# Minibinder substitutions against a Trm112p-like protein

The target is a Trm112p-like protein from Planctomycetota.

Target sequence: MIDPNLVSLLRCPLSGGTLQVAQASMVEKINAAISRGELRDRQDQRITEAIDLGLVTTTGDLIYPIRDGIVCMVVDEAIVLPAKMR

Starting binder: SPEEDAAALQKFLDEVRAKVLGLDKSGDLEGAHEVFMKGAQKFQKLMAASAADPAIAQDLWIQLQKLYRSAKKKVKAANQ

A model of the two together, with the target as the first chain:
């Protein structure tokens, strides 16, 4: 669970745009893709850890992962979402 | 006030930074991770309740995240 007040304050460090909490179905798809080794961060490093939640950009191209109630807002660690997941 | 709340967030960040860097210097990476996780969870609660300028608060939040990321990179490089 993430505080909606926190979400409303945060902006994508890359675009300056607002962020939305990813729907449960999107998180399930992301975690399935992680388990298959299919997702990478912006540094092209393979994502190996499942996420609990995420904050997705308005275009759906990036998700900032939330693990243990902590959102990672570091651009280089954002998960790059393929077009089929957007 | 916004200025007082921003100073409080900065002070909290400085305290977490000192603890994490001290544990990193001693080689206690599990301890540094635990201090970071607890500090990050608290920072998010403080930020959500803060009157600080959201841009300033987010910048401090990102600084905190980069602190731990930098420590993890050192361990990865040393293990190669």
């Amino acid at each position: 669970m993430i505080d909606p007040n926190l979400v409303s304050l945060l902006r994508c460090p890359l675009s300056g745009g607002t962020l939305q909490v990813a729907q449960a179905s999107m998180v399930e798809k992301i975690n399935a893709a992680i388990s298959r080794g299919e997702l990478r961060d912006r540094q092209d490093q393979r994502i190996t850890e499942a996420i609990d939640l995420g904050l997705v950009t308005t275009t759906g191209d990036l998700i900032y992962p939330i693990r243990d109630g902590i959102v990672c807002m570091v651009v280089d660690e954002a998960i790059v979402l393929p077009a089929k997941m957007r | 006030s916004p200025e007082e709340d921003a100073a409080a967030l900065q002070k909290f960040l400085d305290e977490v930074r000192a603890k994490v860097l001290g544990l990193d210097k001693s080689g206690d990476l599990e301890g540094a991770h635990e201090v970071f996780m607890k500090g990050a969870q608290k920072f998010q609660k403080l930020m959500a309740a803060s009157a600080a300028d959201p841009a300033i608060a987010q910048d401090l939040w990102i600084q905190l995240q980069k602190l731990y990321r930098s420590a993890k990179k050192k361990v990865k490089a040393a293990n190669q």

All structures and binding changes here are computed predictions, and none has been checked by measurement.

## Where helices 2 and 3 meet the target

A quick pass on Ala48→Glu with Arg69→Tyr predicts little change in binding. Glu48 keeps alanine's contact with target Leu6 but sits near the like-charged Asp3. Tyr69 packs against target Cys72 and Glu77, giving up arginine's salt bridges to Asp76 and Glu77 and its hydrogen bond to Gln43. New contacts elsewhere may compensate. The starting design remains the baseline.

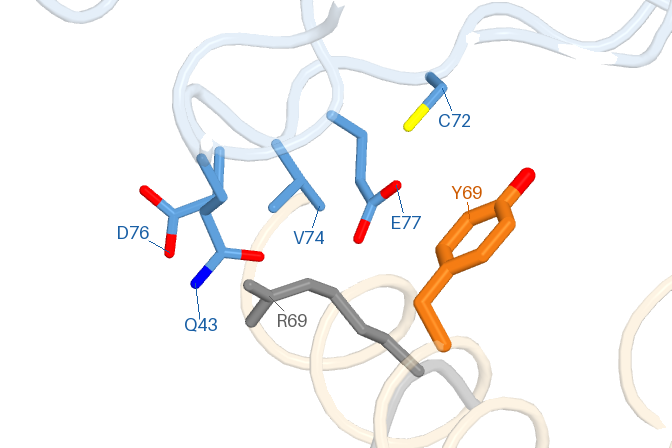
Arg69→Tyr, with the old side chain gray, the new one orange, and target Gln43, Cys72, Asp76 and Glu77 blue. The close-ups each come from a single predicted structure, whose polar contacts are dashed; only those that persist from model to model count as bonds in the text.

Here Ile62→Val and Gln65→Met are examined together, and predicted binding is diminished. Position 62 still touches target Met73. Met65 lies against target Ile70 and Cys72, losing glutamine's hydrogen bond to the Val71 backbone and its contact with Val74. Either substitution could be responsible, and neither is kept.

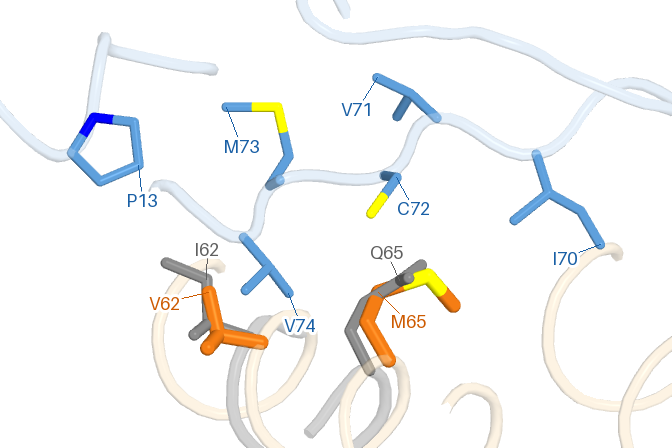
Gln65→Met and Ile62→Val beside target Pro13 and Ile70 through Val74.

In terms of binding the target, Gln65→Leu is expected to make the binder superior to the baseline. Leucine also gives up the bond to target Val71, but keeps Val74 and adds Cys72 and Met73. A branched hydrocarbon probably suits this nonpolar stretch better than an amide does. Leu65 is carried forward.

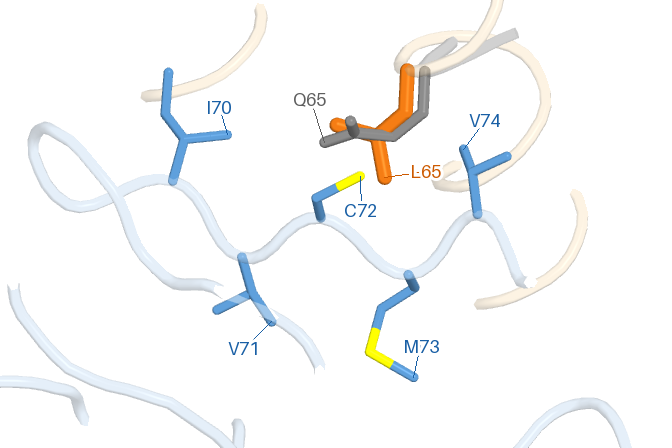
Gln65→Leu with target Ile70 through Val74.

A quick pass on Ala48→Val suggests that it helps predicted binding. Alanine reaches only target Leu6, whereas valine also meets Asn5. Its extra methyl groups plausibly cover more of that target helix without bringing a charge near Asp3, as glutamate does. Val48 joins the baseline.

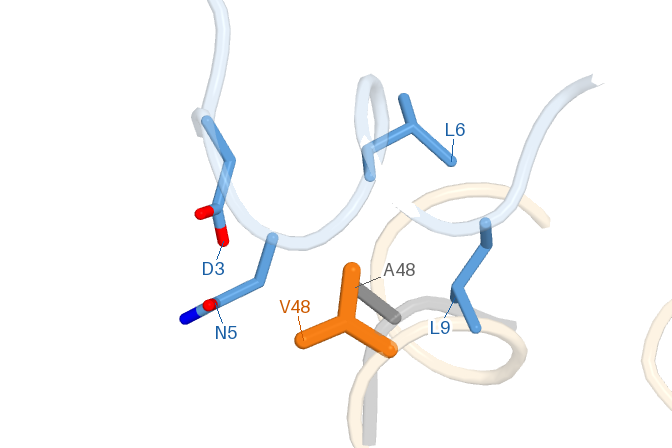
Ala48→Val among target Asp3, Asn5, Leu6 and Leu9.

## Around the target's Leu9, Ile70 and Met73

This trial examines Pro54→Trp, which lowers modelled binding. Proline rests on target Leu9, while tryptophan leaves it for Arg11. The small ring may simply fit this spot better, and Pro54 stays.

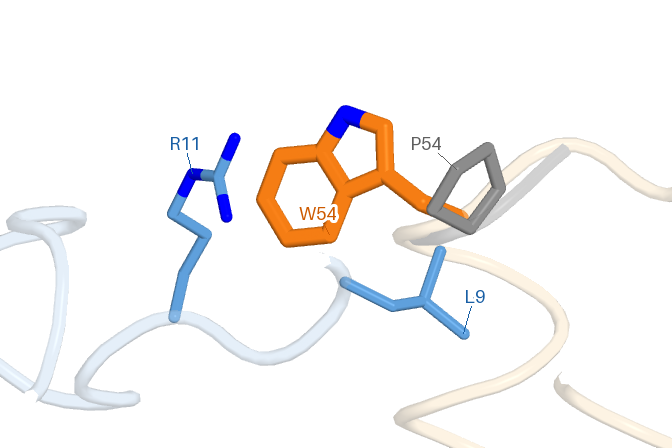
Pro54→Trp near target Leu9 and Arg11.

For binding, Ala40→Ile is predicted to leave the binder far inferior to the baseline. Both side chains touch target Ile70, but binder Trp61 now loses Ile70 and its hydrogen bond to the Val71 backbone, settling against target Leu10 and Val71 instead. Added bulk at 40 apparently crowds its neighbour, so alanine is retained.

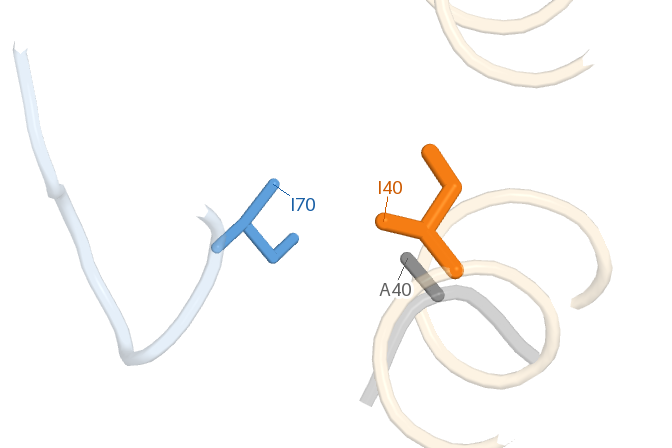
Ala40→Ile next to target Ile70.

On a quick pass, Ile62→Trp with Lys72→Gly seems to hurt predicted binding badly. Isoleucine sits against target Met73, whereas tryptophan only grazes Met73 and Pro13. Gly72 loses lysine's salt bridge to target Glu49 and may loosen the helix, and binder Met47 comes off target Leu6. The two effects cannot be separated, and both substitutions are dropped.

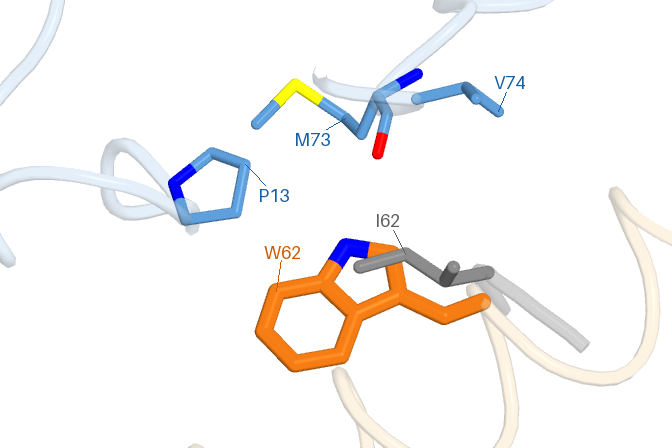
Ile62→Trp with target Pro13, Met73 and Val74.

Here Pro54→Phe is examined, and computed binding falls. Phenylalanine keeps target Leu9 and adds Leu10, so the contacts do not explain the loss. Since both aromatics fare worse, proline's compactness or backbone rigidity may be what counts.

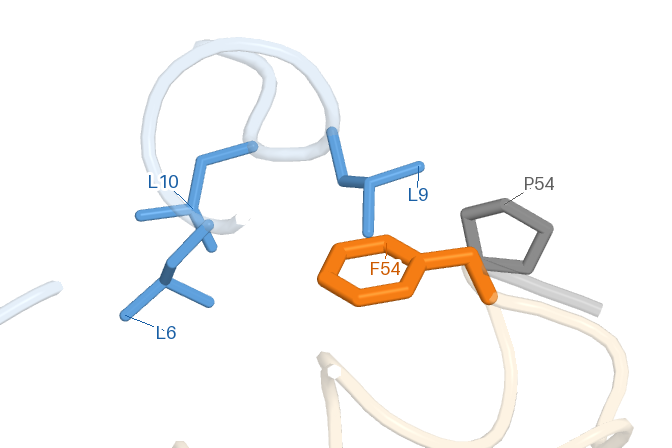
Pro54→Phe beside target Leu6, Leu9 and Leu10.

## Near the target's acidic residues

As for binding, Arg69→His is expected to put the binder on par with the baseline. Histidine trades the salt bridges to target Asp76 and Glu77 for a hydrogen bond to Glu77, still leaning on that residue. As with tyrosine, the bridges look dispensable. The baseline is unchanged.

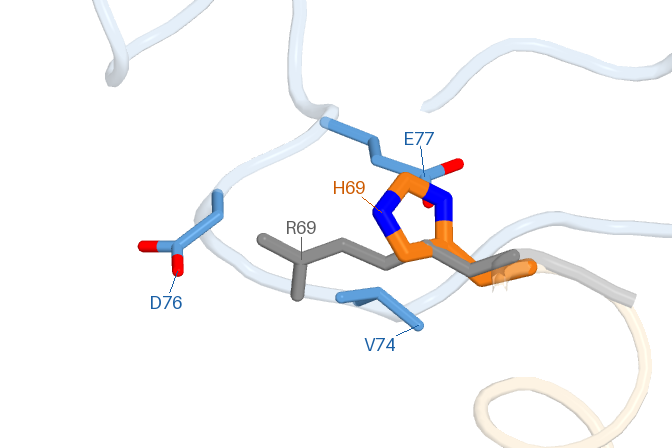
Arg69→His facing target Val74, Asp76 and Glu77.

A quick pass on Gln41→Ile comes out binding-neutral in the prediction. Isoleucine loses the hydrogen bond to the backbone of target Asp68, keeps Ile70 and adds Gly69. Packing perhaps makes up for the lost bond, and Gln41 stays.

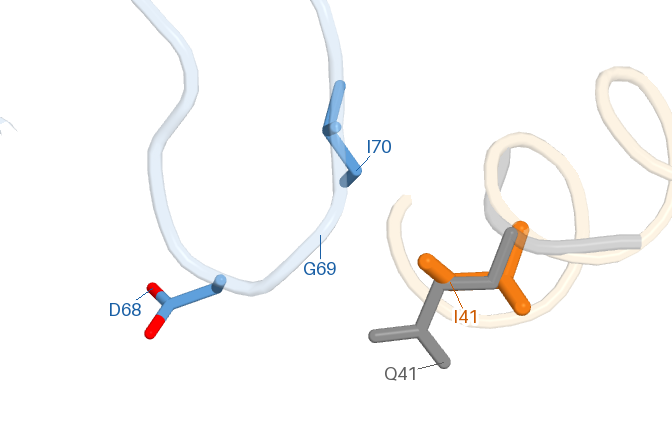
Gln41→Ile along target Asp68, Gly69 and Ile70.

Next, Ile62→Tyr and Arg69→Asn are examined, and predicted binding is greatly diminished. Tyr62 contacts target Val74 instead of Met73. Asn69 hydrogen-bonds to target Glu77 but lacks arginine's packing and salt bridges, while binder Lys72 ends up near the like-charged target Arg67. An aromatic at 62 is again a suspect, though it is not tested alone. Neither substitution is kept.

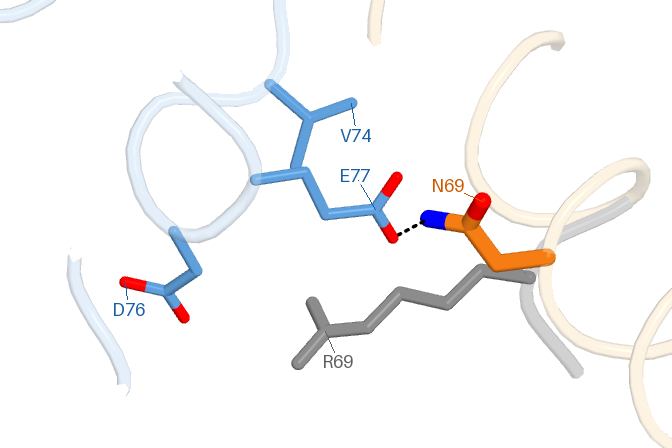
Arg69→Asn with target Val74, Asp76 and Glu77.

## Along the face of helix 3

In binding terms, Trp61→Phe with Arg69→Val is predicted to make the binder superior to the baseline. Phe61 keeps target Met73 but loses Ile70 and the hydrogen bond to Val71. Val69 rests on target Glu77 without salt bridges. Lost contacts do not explain a gain, although smaller side chains might let the helix seat more comfortably. Both are carried forward, with the credit unassigned.

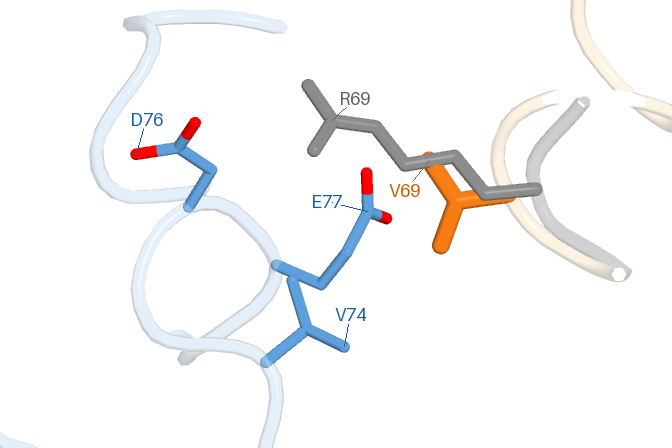
Arg69→Val beside target Val74, Asp76 and Glu77.

A quick pass on Gln58→Val with Phe61→Ser points to better predicted binding. Glutamine packs against target Leu10 and hydrogen-bonds to the Arg11 backbone, whereas valine only brushes Leu9 and Leu10. Ser61 gives up target Met73 and finds no lasting partner, and binder Met37 leaves target Asp68. Again the contacts do not account for the improvement. Both substitutions enter the baseline.

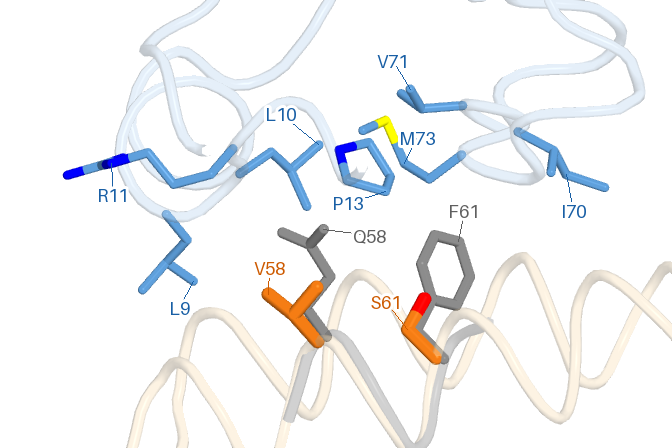
Gln58→Val and Phe61→Ser with target Leu9, Leu10, Arg11, Ile70, Val71 and Met73.

Here Leu21→Gln and Ser61→Tyr are examined, and modelled binding is essentially unaffected. Position 21, on helix 1, makes no stable contact with the target either way. Tyr61 regains a hydrogen bond to the backbone of target Val71, which suggests that this bond adds little. Leu21 and Ser61 stay.

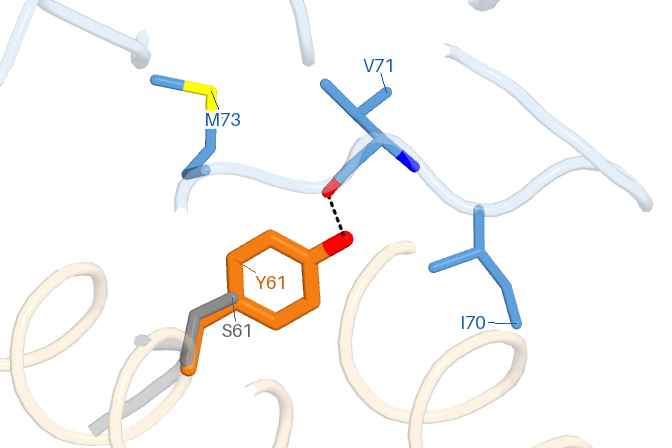
Ser61→Tyr near target Ile70, Val71 and Met73.

For binding the target, the reversion Val58→Gln is expected to be far inferior to the baseline. The variant cannot be placed reliably on the target, so what replaces valine's light touch on target Leu9 and Leu10 is unknown. The trial does isolate position 58, and implies that valine matters, at least alongside Ser61.

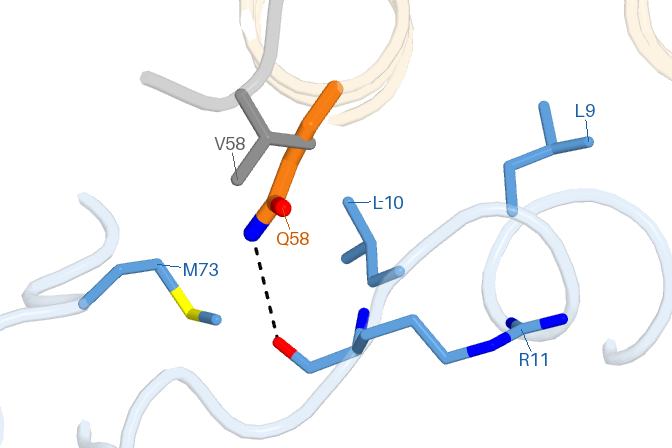
Val58→Gln with target Leu9, Leu10, Arg11 and Met73.

On a quick pass, Leu65→Lys with Val69→Phe sharply hurts computed binding. Lys65 keeps target Cys72 and forms a salt bridge with Glu77, but loses Met73. Phe69 loses valine's hold on target Glu77, and binder Ala40 and Gln41 come away from the target loop bearing Ile70. A charge on a nonpolar patch, an oversized ring or both may shift the binder. Neither is kept.

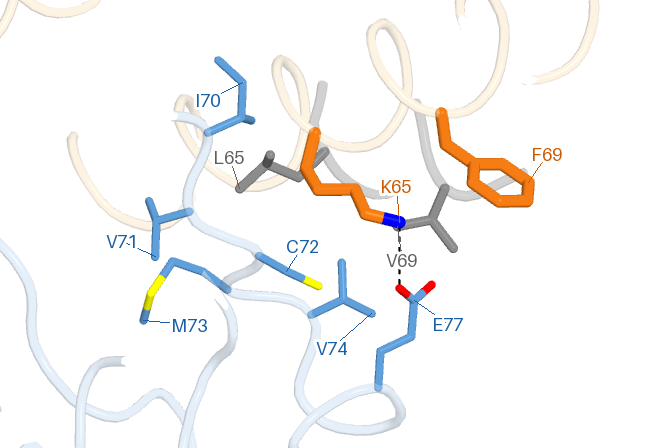
Leu65→Lys and Val69→Phe with target Ile70 through Val74 and Glu77.

This trial examines Lys73→Met, and predicted binding drops steeply. The binder's lysine forms a salt bridge with target Glu77, which methionine cannot supply. That loss is a plausible cause, but an uncertain one, because no dependable binding arrangement emerges. Lys73 stays.

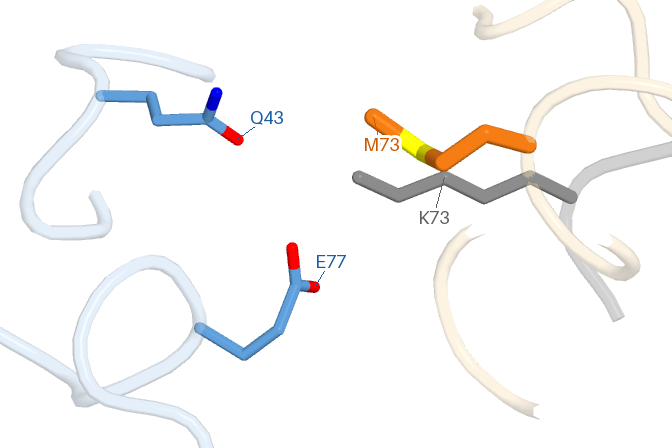
Lys73→Met, overlaid on the earlier design's pose, with target Gln43 and Glu77.

In terms of binding, Tyr68→Asn is predicted to fall far below the baseline. Tyrosine lies against target Ile70, while the shorter, polar asparagine holds on to nothing on the target. Binder Lys72 and Lys73 also lose their salt bridges and Met47 leaves target Leu6, although binder Met37 regains target Asp68. The ring probably helps position the wider interface, and Tyr68 is retained.

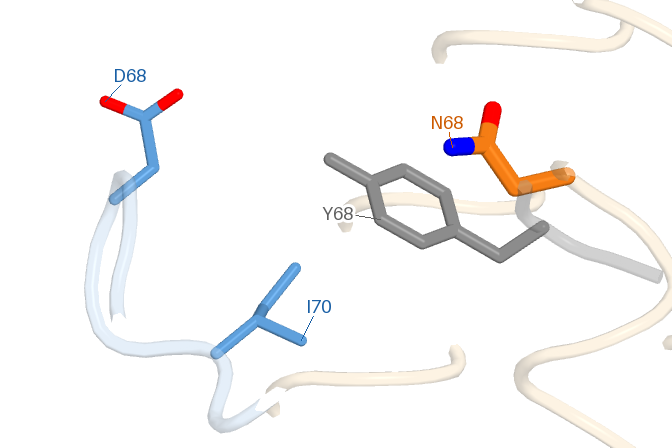
Tyr68→Asn beside target Asp68 and Ile70.

## The interface as a whole

The best design carries Ala48→Val, Gln58→Val, Trp61→Ser, Gln65→Leu and Arg69→Val. It is predicted to bind far better than the start, and its interface is modelled with confidence.

Final binder: SPEEDAAALQKFLDEVRAKVLGLDKSGDLEGAHEVFMKGAQKFQKLMVASAADPAIAVDLSIQLLKLYVSAKKKVKAANQ

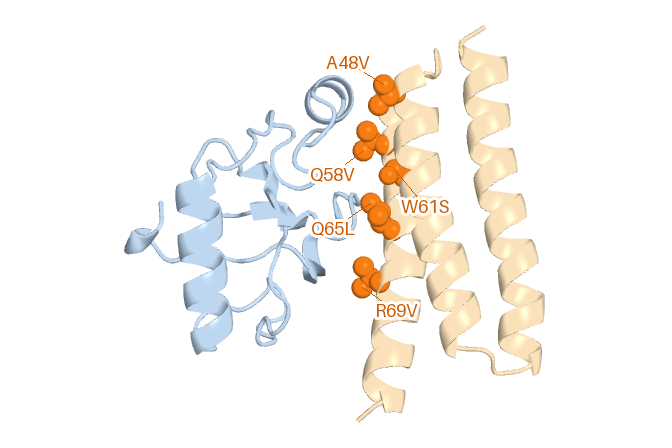
The final complex, with the target pale blue, the binder pale orange and the side chains that differ from the start as orange spheres.

The predictions favor compact nonpolar side chains over this target's hydrophobic patches. Binder Met47, Val48 and Pro54 cover the target helix bearing Leu6 and Leu9, with Val58 nearby. Binder Ala40 and the larger Tyr68 meet target Ile70, while binder Ile62 and Leu65 cover target Met73.

Polar contacts complete the modelled interface. Binder Gln41 and Gln44 hydrogen-bond to the target's loop backbone, though Gln41 appears replaceable and Gln44 is untested. Binder Lys72 and Lys73 pair with target Glu49 and Glu77, with clearer evidence for keeping the positive charge at 73. Positions 61 and 69 accept several side chains, and small ones serve well.

The predictions argue against extra bulk at binder position 40, aromatics at 54, glutamine at 58 alongside Ser61, and losing the ring at 68 or the charge at 73. Aromatics at 62, glycine at 72, and lysine at 65 with phenylalanine at 69 also look worth avoiding, though that evidence comes only from paired substitutions.